# Mutating a nanobody against ribosomal protein uL22

The starting design was a 119-residue nanobody (VHH) modelled against large ribosomal subunit protein uL22 from *Pelagibacter ubique*. All structures and outcomes here were computed, and none was confirmed by experiment.

Target sequence: MNKKKKINRTKVDTVRSVNNNIRSSVRKLNPILKAIVGKKVDVAIRELQFSAKRITREIRKTVSSAVANAENNNQYDIDKLIVKEAYCGKKVVMKRFRPRAKGRAAPILKPYSTITIILSEAKQMESHGSKS

Starting nanobody: QVKLQESGGGLVQPGESLTLSCAVSVRLSNSWLLGWYRQAPGKQREMVASIFGRTNTYYLDSVKGRFTVSRDNTKNTVKLQMNSLKPEDTAIYYCNAIRFGRPGEEAYWGQGTQVTVSS

Predicted structure:
């Protein structure tokens, strides 16, 4: 029986990155994000690189930022990083008003979304999983 | 301004080997995703092999067992060892790099090197 309590000092086993200025809809983002969940980061980036869509470039940037966050934390092995979660949400729609000579504004609605990428290491299993 | 320069292409006969090399103008680290793509005339560009970190490699199914990608961070190079070459491997081969850890970073591409496998 091995001692297990000393291992639980850190509870952070994920790394995240958020990109909150994505000029696209949740409907266009979701299929791409769902496709990369569960994949290693190099696989995810490779698949995103094949697409010419502007939106996949933004997703790649967000993944790259998450890898940078993991690399800055020496507790992560970047060889083993996987996309644990990848999701988006609707940002508050920004209205941009054009000033007009008569004081009326012409609202311009621009859909924005937020992307969250969460990475974890694939190898978190303990080889001797002791339970007492 | 990262620059990638390929070398090692040429004309070979089927069954022969080539080693492609790509020199990167900046220091490499294991957080670079490095790879090789190829494009045959009239076809879309396809990934042939990539390496991320020390041990995380990917190979296109048709080249598995014949091609080996490697990196040498001290020489700022990535190599593609191509064994048992076939006429279907004829293409322009491009070096590709993505530097993780630089938000806003695009993929970098080399100019390509021609590999021709003839009968």
């Amino acid at each position: 029986m091995n001692k297990k309590k000393k291992i639980n000092r850190t509870k952070v086993d994920t790394v995240r990155s958020v990109n909150n200025n994505i000029r696209s809809s949740v409907r266009k983002l979701n299929p791409i994000l769902k496709a990369i969940v569960g994949k290693k980061v190099d696989v995810a980036i490779r698949e995103l690189q094949f697409s010419a869509k502007r939106i996949t470039r933004e997703i790649r940037k967000t993944v790259s930022s998450a890898v940078a966050n993991a690399e800055n934390n020496n507790q992560y092995d970047i060889d083993k990083l996987i996309v644990k979660e990848a999701y988006c949400g609707k940002k508050v729609v920004m209205k941009r008003f054009r000033p007009r000579a008569k004081g009326r504004a012409a609202p311009i609605l621009k859909p924005y979304s937020t992307i969250t990428i969460i990475l974890s290491e694939a190898k978190q299993m303990e080889s001797h999983g002791s339970k007492s | 301004q990262v620059k990638l320069q390929e070398s090692g292409g040429g004309l070979v006969q089927p069954g022969e080997s080539l080693t492609l090399s790509c020199a990167v103008s900046v220091r490499l680290s294991n957080s670079w995703l490095l790879g090789w793509y190829r494009q045959a005339p009239g076809k879309q560009r396809e990934m042939v092999a990539s390496i991320f970190g020390r041990t995380n490699t990917y190979y296109l199914d048709s080249v598995k067992g014949r091609f080996t990608v490697s990196r040498d961070n001290t020489k700022n190079t990535v190599k593609l060892q191509m064994n048992s070459l076939k006429p279907e491997d004829t293409a322009i081969y491009y070096c590709n790099a993505i530097r993780f850890g630089r938000p806003g970073e695009e993929a970098y591409w080399g100019q390509g090197t021609q590999v021709t496998v003839s009968s």

Numbering is sequential along each chain. The nanobody lay across a largely helical surface. In CDR1, Ser31 hydrogen-bonded to target Glu71 and Leu33 rested on target Ile45, while framework Met47 met target Arg46. CDR2 reached the area around target Asp42 and Asp79, with Arg54 forming a salt bridge to the latter. CDR3 lay along the helix carrying target Ser64. This design was the first reference, the best so far against which each mutant was compared.

## Leu33→Ile + Gly104→Pro

Leu33 leaned on target Ile45, and Gly104 in CDR3 grazed target Lys61. With both mutations, the predicted hold on the target loosened. No reliable pose emerged. Isoleucine branches nearer the backbone and proline restricts it, so either could have disturbed the fit.

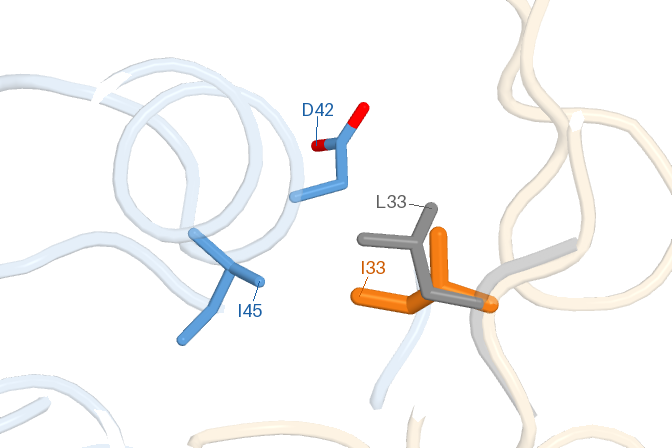
Leu33→Ile overlaid on the earlier design's pose near target Asp42 and Ile45, with the old side chain gray, the new one orange and target residues blue. Here and below, any dashes link polar atoms that lie close in one sampled model; the text goes by what most predictions agree on, which may be fewer bonds.

## Phe52→Leu + Gly101→Leu

Phe52 in CDR2 covered target Val41, Asp42 and Ile78, and the Gly101 backbone in CDR3 hydrogen-bonded to target Ser64. This mutant was predicted to bind far less favorably than the reference. Its placement was uncertain. Losing the ring or crowding position 101 might each have been responsible.

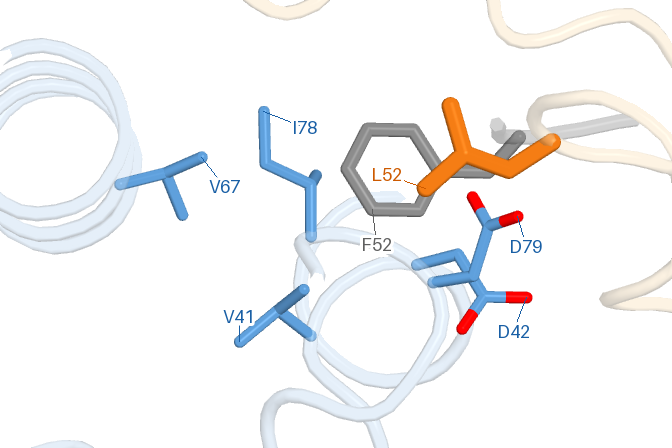
Phe52→Leu with target Val41, Asp42, Val67, Ile78 and Asp79.

## Gly53→Ser + Asn56→Val + Arg99→Lys

Gly53 brushed target Asp79, whose backbone was hydrogen-bonded by Asn56. Asn56 also met target Asp42, while Arg99 had no stable partner. Built into the reference, these mutations greatly loosened predicted binding. The complex could not be modelled with confidence. Valine's side chain cannot hydrogen-bond, a plausible but unisolated cause.

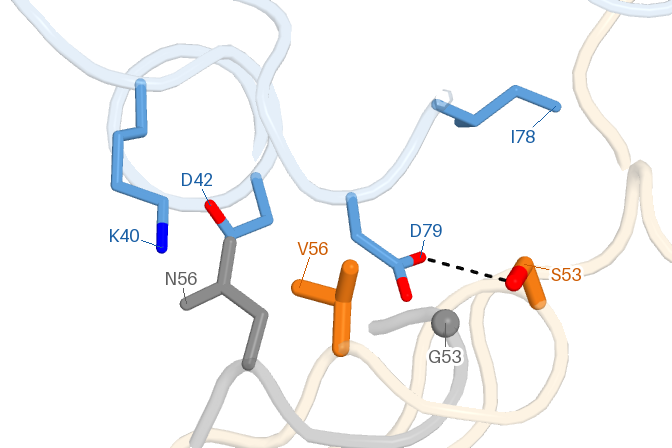
Asn56→Val and Gly53→Ser with target Lys40, Asp42, Ile78 and Asp79.

## Gly104→Gln

Gly104 only skimmed target Lys61. According to the prediction, glutamine made the binder about as good at holding the target as before. Gln104 found no lasting partner, although binder Ile98 now touched target Gln49. Position 104 apparently had room for a flexible side chain but little use for it. The reference was retained.

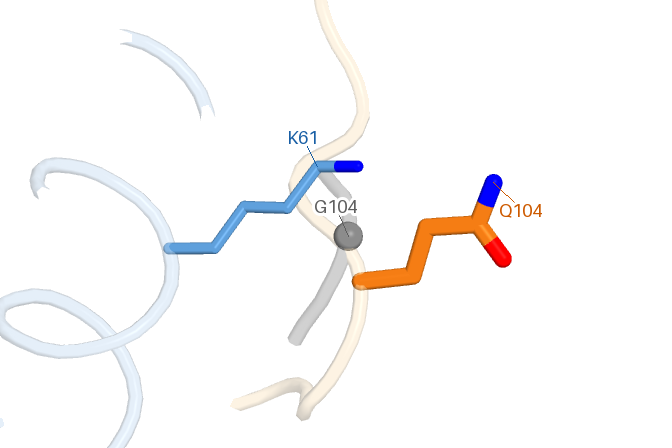
Gly104→Gln beside target Lys61.

## Phe52→Pro + Arg99→Tyr

The Phe52 ring lay over target Val41, Asp42 and Ile78, whereas Arg99 made no consistent contact. Modelling suggested that the binder lost much of its affinity. There was no trustworthy pose to inspect. Proline would remove the ring and constrain CDR2, though the tyrosine may also have contributed.

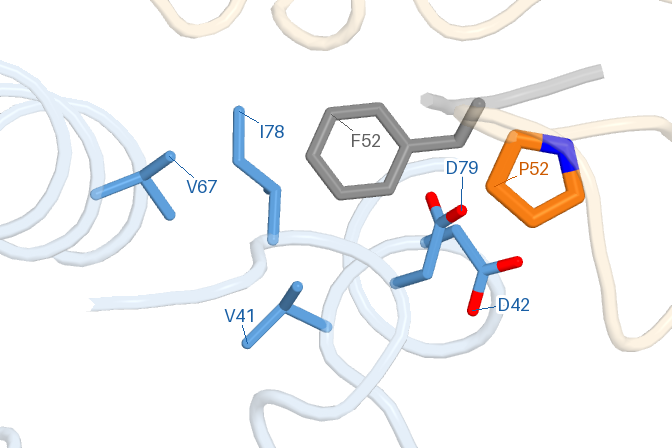
Phe52→Pro with target Val41, Asp42, Val67, Ile78 and Asp79.

## Gly53→Ala + Asn56→His + Phe100→Tyr

Gly53 and Asn56 sat by target Asp79, and Phe100 in CDR3 nestled against target Ile45, Ser64 and Val67. With these mutations, the computed hold loosened sharply. The binder's position was unresolved. All three added bulk, and tyrosine brought a hydroxyl to a mostly nonpolar patch, so several explanations remained open.

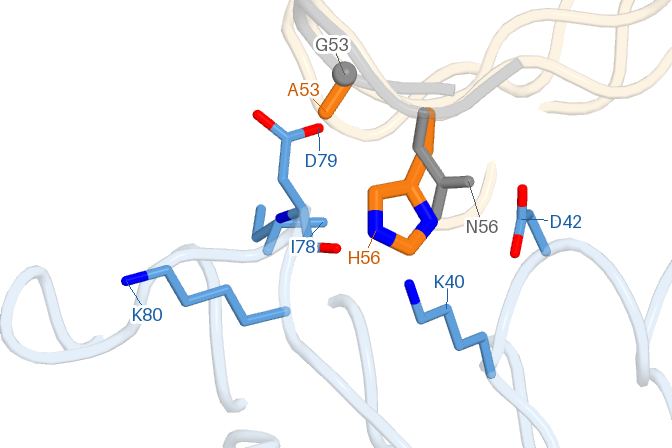
Asn56→His and Gly53→Ala with target Lys40, Asp42, Ile78, Asp79 and Lys80.

## Ser31→Ala + Glu105→Asp

Ser31 hydrogen-bonded to target Glu71, and Glu105 in CDR3 had no regular partner. In the modelled complex, this mutant was predicted to bind more favorably, and it became the reference.

Ala31 lightly touched target Val67, Glu71 and Ile78. Asp105 hydrogen-bonded to target Ser64, and binder Ile98 met target Gln49. The shorter acid may have been better positioned, or alanine may have suited its partly nonpolar surroundings. Either way, the serine's hydrogen bond was dispensable.

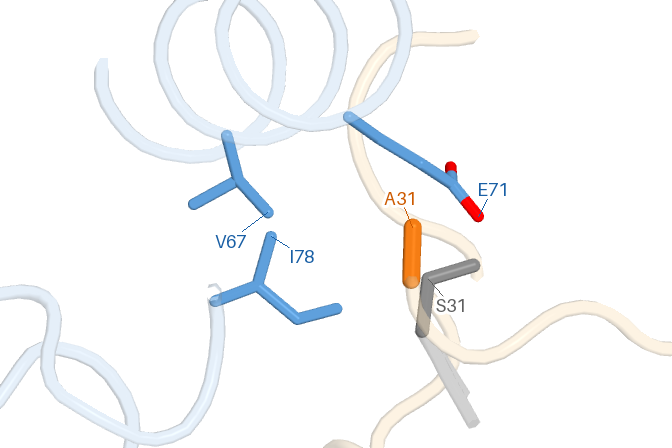
Ser31→Ala with target Val67, Glu71 and Ile78.

## Asn56→Asp + Tyr58→Asp + Gly101→Ser

Asn56 contacted target Asp42 and the target Asp79 backbone, and Tyr58 lay against target Arg46. Gly101 now just grazed target Ser64, Ser65 and Ala68. Introduced together, the mutations roughly preserved predicted binding, and the reference stood.

Asp56 and Asp58 formed salt bridges with target Lys40 and Arg46, respectively, and the Ser101 backbone bonded to target Ser64. However, Asp56 also sat near the like charge of target Asp42, and binder Phe52 lost target Val67. Gains and costs may have cancelled.

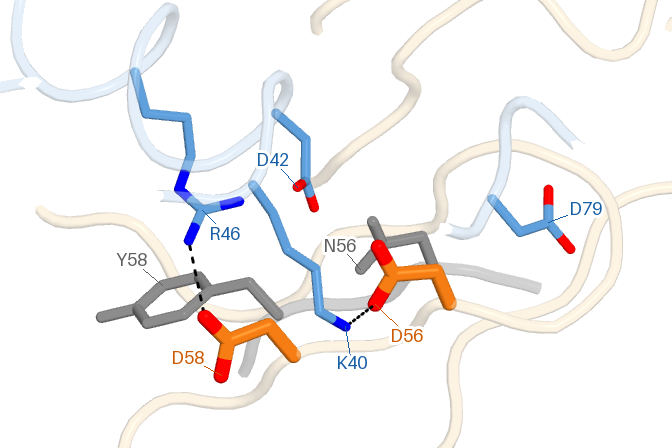
Asn56→Asp and Tyr58→Asp with target Lys40, Asp42, Arg46 and Asp79.

## Gly101→Thr

Gly101 made glancing contact with target Ser64, Ser65 and Ala68. According to the prediction, threonine made the binder better at holding the target, and it was carried forward.

Thr101 touched the same residues just as lightly, while binder Met47 and Ile98 lost contact with target Phe50 and Gln49, respectively. The contacts did not explain the gain. Threonine may have steadied the loop.

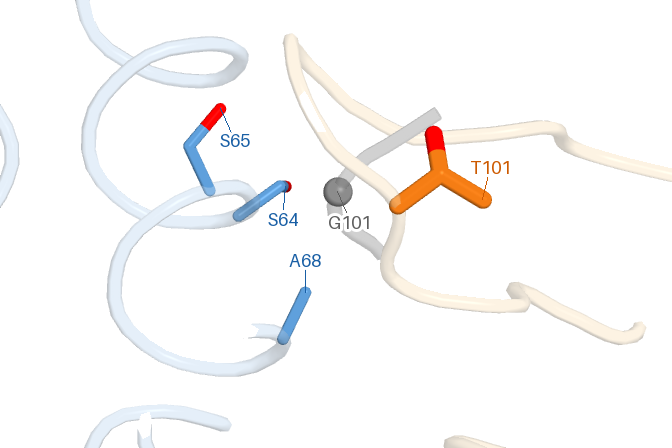
Gly101→Thr with target Ser64, Ser65 and Ala68.

## Ala31→Lys + Phe52→Leu

Ala31 now rested on target Glu71 and Ile78, and Phe52 on target Val41, Asp42 and Ile78. Modelling suggested a large loss of affinity.

Lys31 kept the same neighbors without forming a salt bridge, and binder Ser29 lost its hydrogen bond to target Glu71. Leu52 met target Asp42, Ile78 and Asp79 but missed Val41. Leucine may have been too small for this patch, although Phe52 was never changed alone.

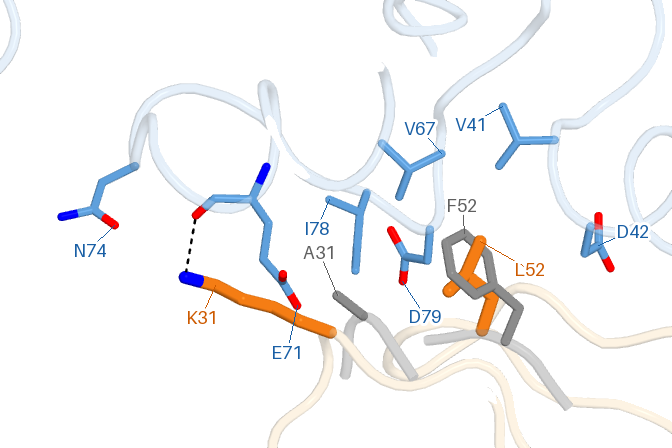
Phe52→Leu and Ala31→Lys with target Val41, Asp42, Val67, Glu71, Asn74, Ile78 and Asp79.

## Gly53→Pro + Gly104→Ser

Gly53 lay at the edge of target Asp79, and Gly104 skimmed target Lys61, Ser64 and Ser65. With this pair, the predicted hold loosened.

Pro53 pressed against target Asp42, Ile78 and Asp79, while Ser104 had no stable contact. Binder Phe52 lost target Val41 and Ile78, and binder Met47 lost target Arg46. Proline may have displaced the neighboring ring, though its effect was not isolated.

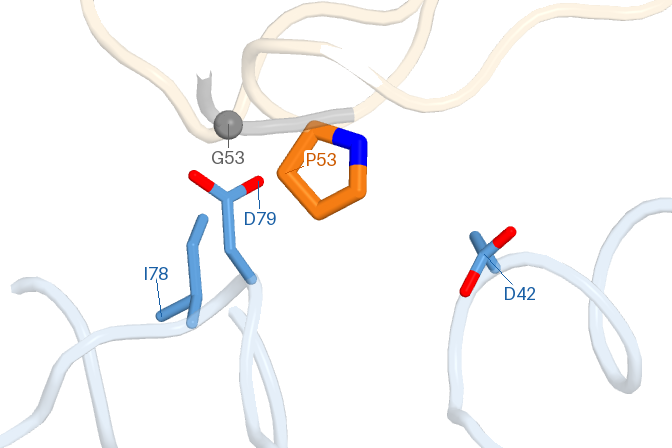
Gly53→Pro with target Asp42, Ile78 and Asp79.

## Arg102→Pro

Arg102 in CDR3 lay along target Ser65 and Asn69, hydrogen-bonding to the latter. The proline mutant was computed to bind less favorably than the reference.

Pro102 reached only target Ala68, and the binder's Thr55 backbone lost a hydrogen bond to target Asp79. Arginine's length and hydrogen-bond donors probably suited this polar stretch of helix, and proline offered neither.

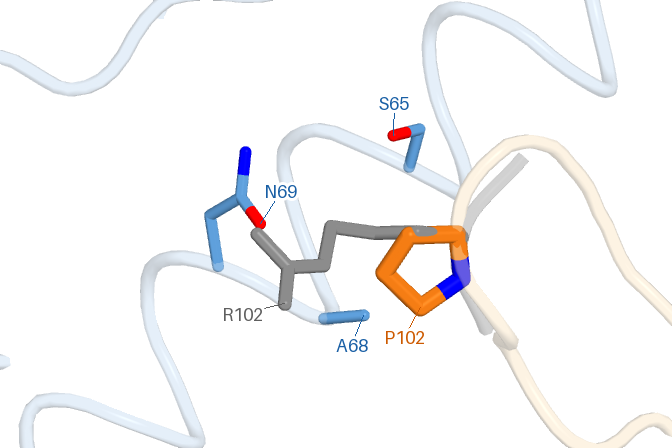
Arg102→Pro with target Ser65, Ala68 and Asn69.

## Phe100→Leu

Phe100 sat against target Ile45, Ser64 and Val67. Placed in the reference, leucine loosened predicted binding.

Leu100 kept those partners, and binder Asn30 gained contact with target Ile78, so the contacts offered no clear explanation. The smaller side chain may have filled the site less well with these particular neighbors.

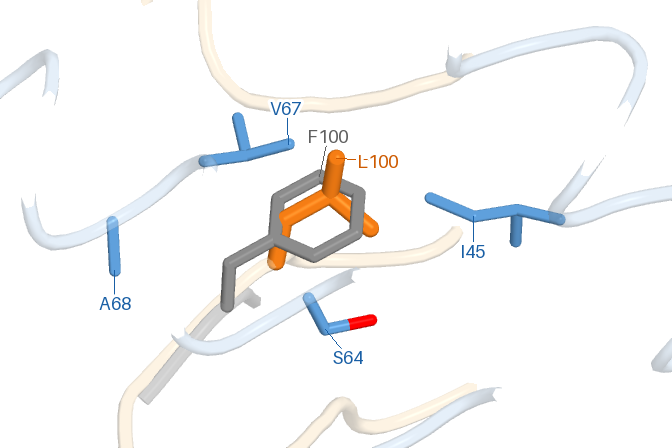
Phe100→Leu with target Ile45, Ser64, Val67 and Ala68.

## Trp32→Phe + Ile98→Leu + Phe100→Leu

Trp32 in CDR1 had no persistent target contact, Ile98 in CDR3 brushed target Gln49, and Phe100 covered target Ile45, Ser64 and Val67. According to the prediction, these mutations made the binder far better at holding the target. The mutant became the reference.

Phe32 still lacked a steady partner, Leu98 settled against target Gln49, and Leu100 kept the ring's contacts. Binder Asn30 gained target Ile78, binder Asn56 gained target Asp42, and binder Arg102 traded target Ser65 for Ala68. Because Leu100 alone had been unfavorable, the gain evidently required Phe32, Leu98 or both, perhaps through repacking of the loops.

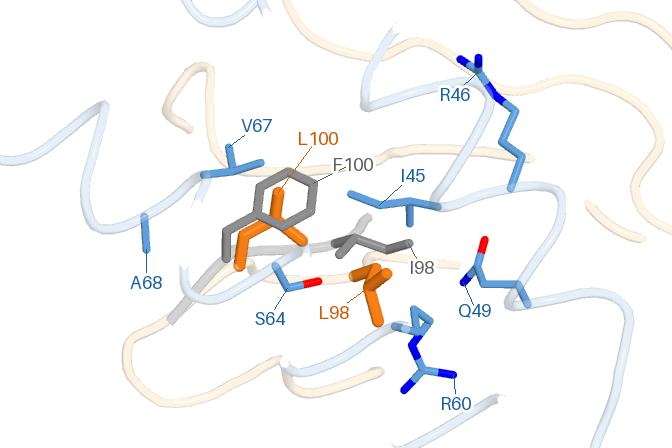
Phe100→Leu and Ile98→Leu with target Ile45, Arg46, Gln49, Arg60, Ser64, Val67 and Ala68.

## Thr55→Gly

Thr55 in CDR2 made only faint contact with target Asp79. Modelling suggested that the glycine mutant retained about the same affinity, so the reference was kept.

Gly55 had no steady contact, while binder Arg54 came to rest against target Asp79. The threonine side chain probably contributed little.

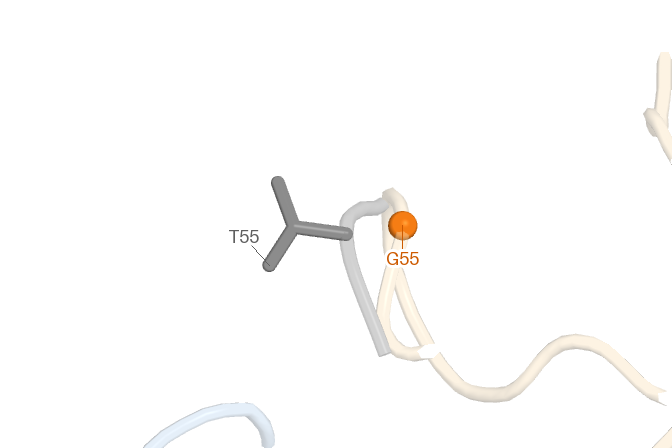
Thr55→Gly, with no target residue close enough to be drawn.

## The resulting design

The best design carried Ser31→Ala + Trp32→Phe + Ile98→Leu + Phe100→Leu + Gly101→Thr + Glu105→Asp. It was predicted to bind far better than the starting nanobody, with a confidently modelled interface.

Final sequence: QVKLQESGGGLVQPGESLTLSCAVSVRLSNAFLLGWYRQAPGKQREMVASIFGRTNTYYLDSVKGRFTVSRDNTKNTVKLQMNSLKPEDTAIYYCNALRLTRPGDEAYWGQGTQVTVSS

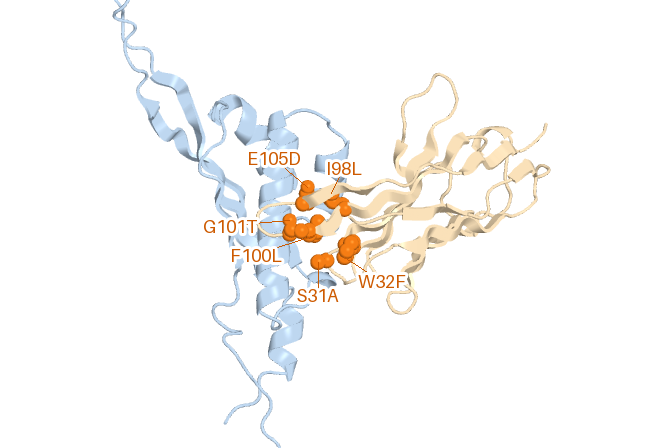
The whole final complex, with the target pale blue, the binder pale orange and side chains that differ from the start as orange spheres.

## What the predictions favor against uL22

The predictions favor a nonpolar center. Binder Phe52 covered target Val41, Asp42, Val67 and Ile78, and binder Leu100 covered target Ile45, Ser64 and Val67. Leucine at 100 was favored only alongside Phe32 and Leu98, the latter resting on target Gln49.

Around that center, they favor polar side chains of suitable reach. Binder Asn56 hydrogen-bonded to target Lys40, Arg46 and Asp79, Arg102 to target Asn69, and Asp105 to target Ser64. Asp105 also formed a salt bridge with target Arg60. Target Arg46 was further met by binder Leu33, Met47, Ser50 and Tyr58. Alanine at binder position 31 and threonine at 101 fitted well, while positions 55 and 104 tolerated glycine and glutamine, respectively.

The predictions argue against proline at binder position 102 and against replacing Phe52 or Gly53, though those two were changed only in combinations. They also give no reason to add salt bridges for their own sake, especially where a new acid would sit beside target Asp42.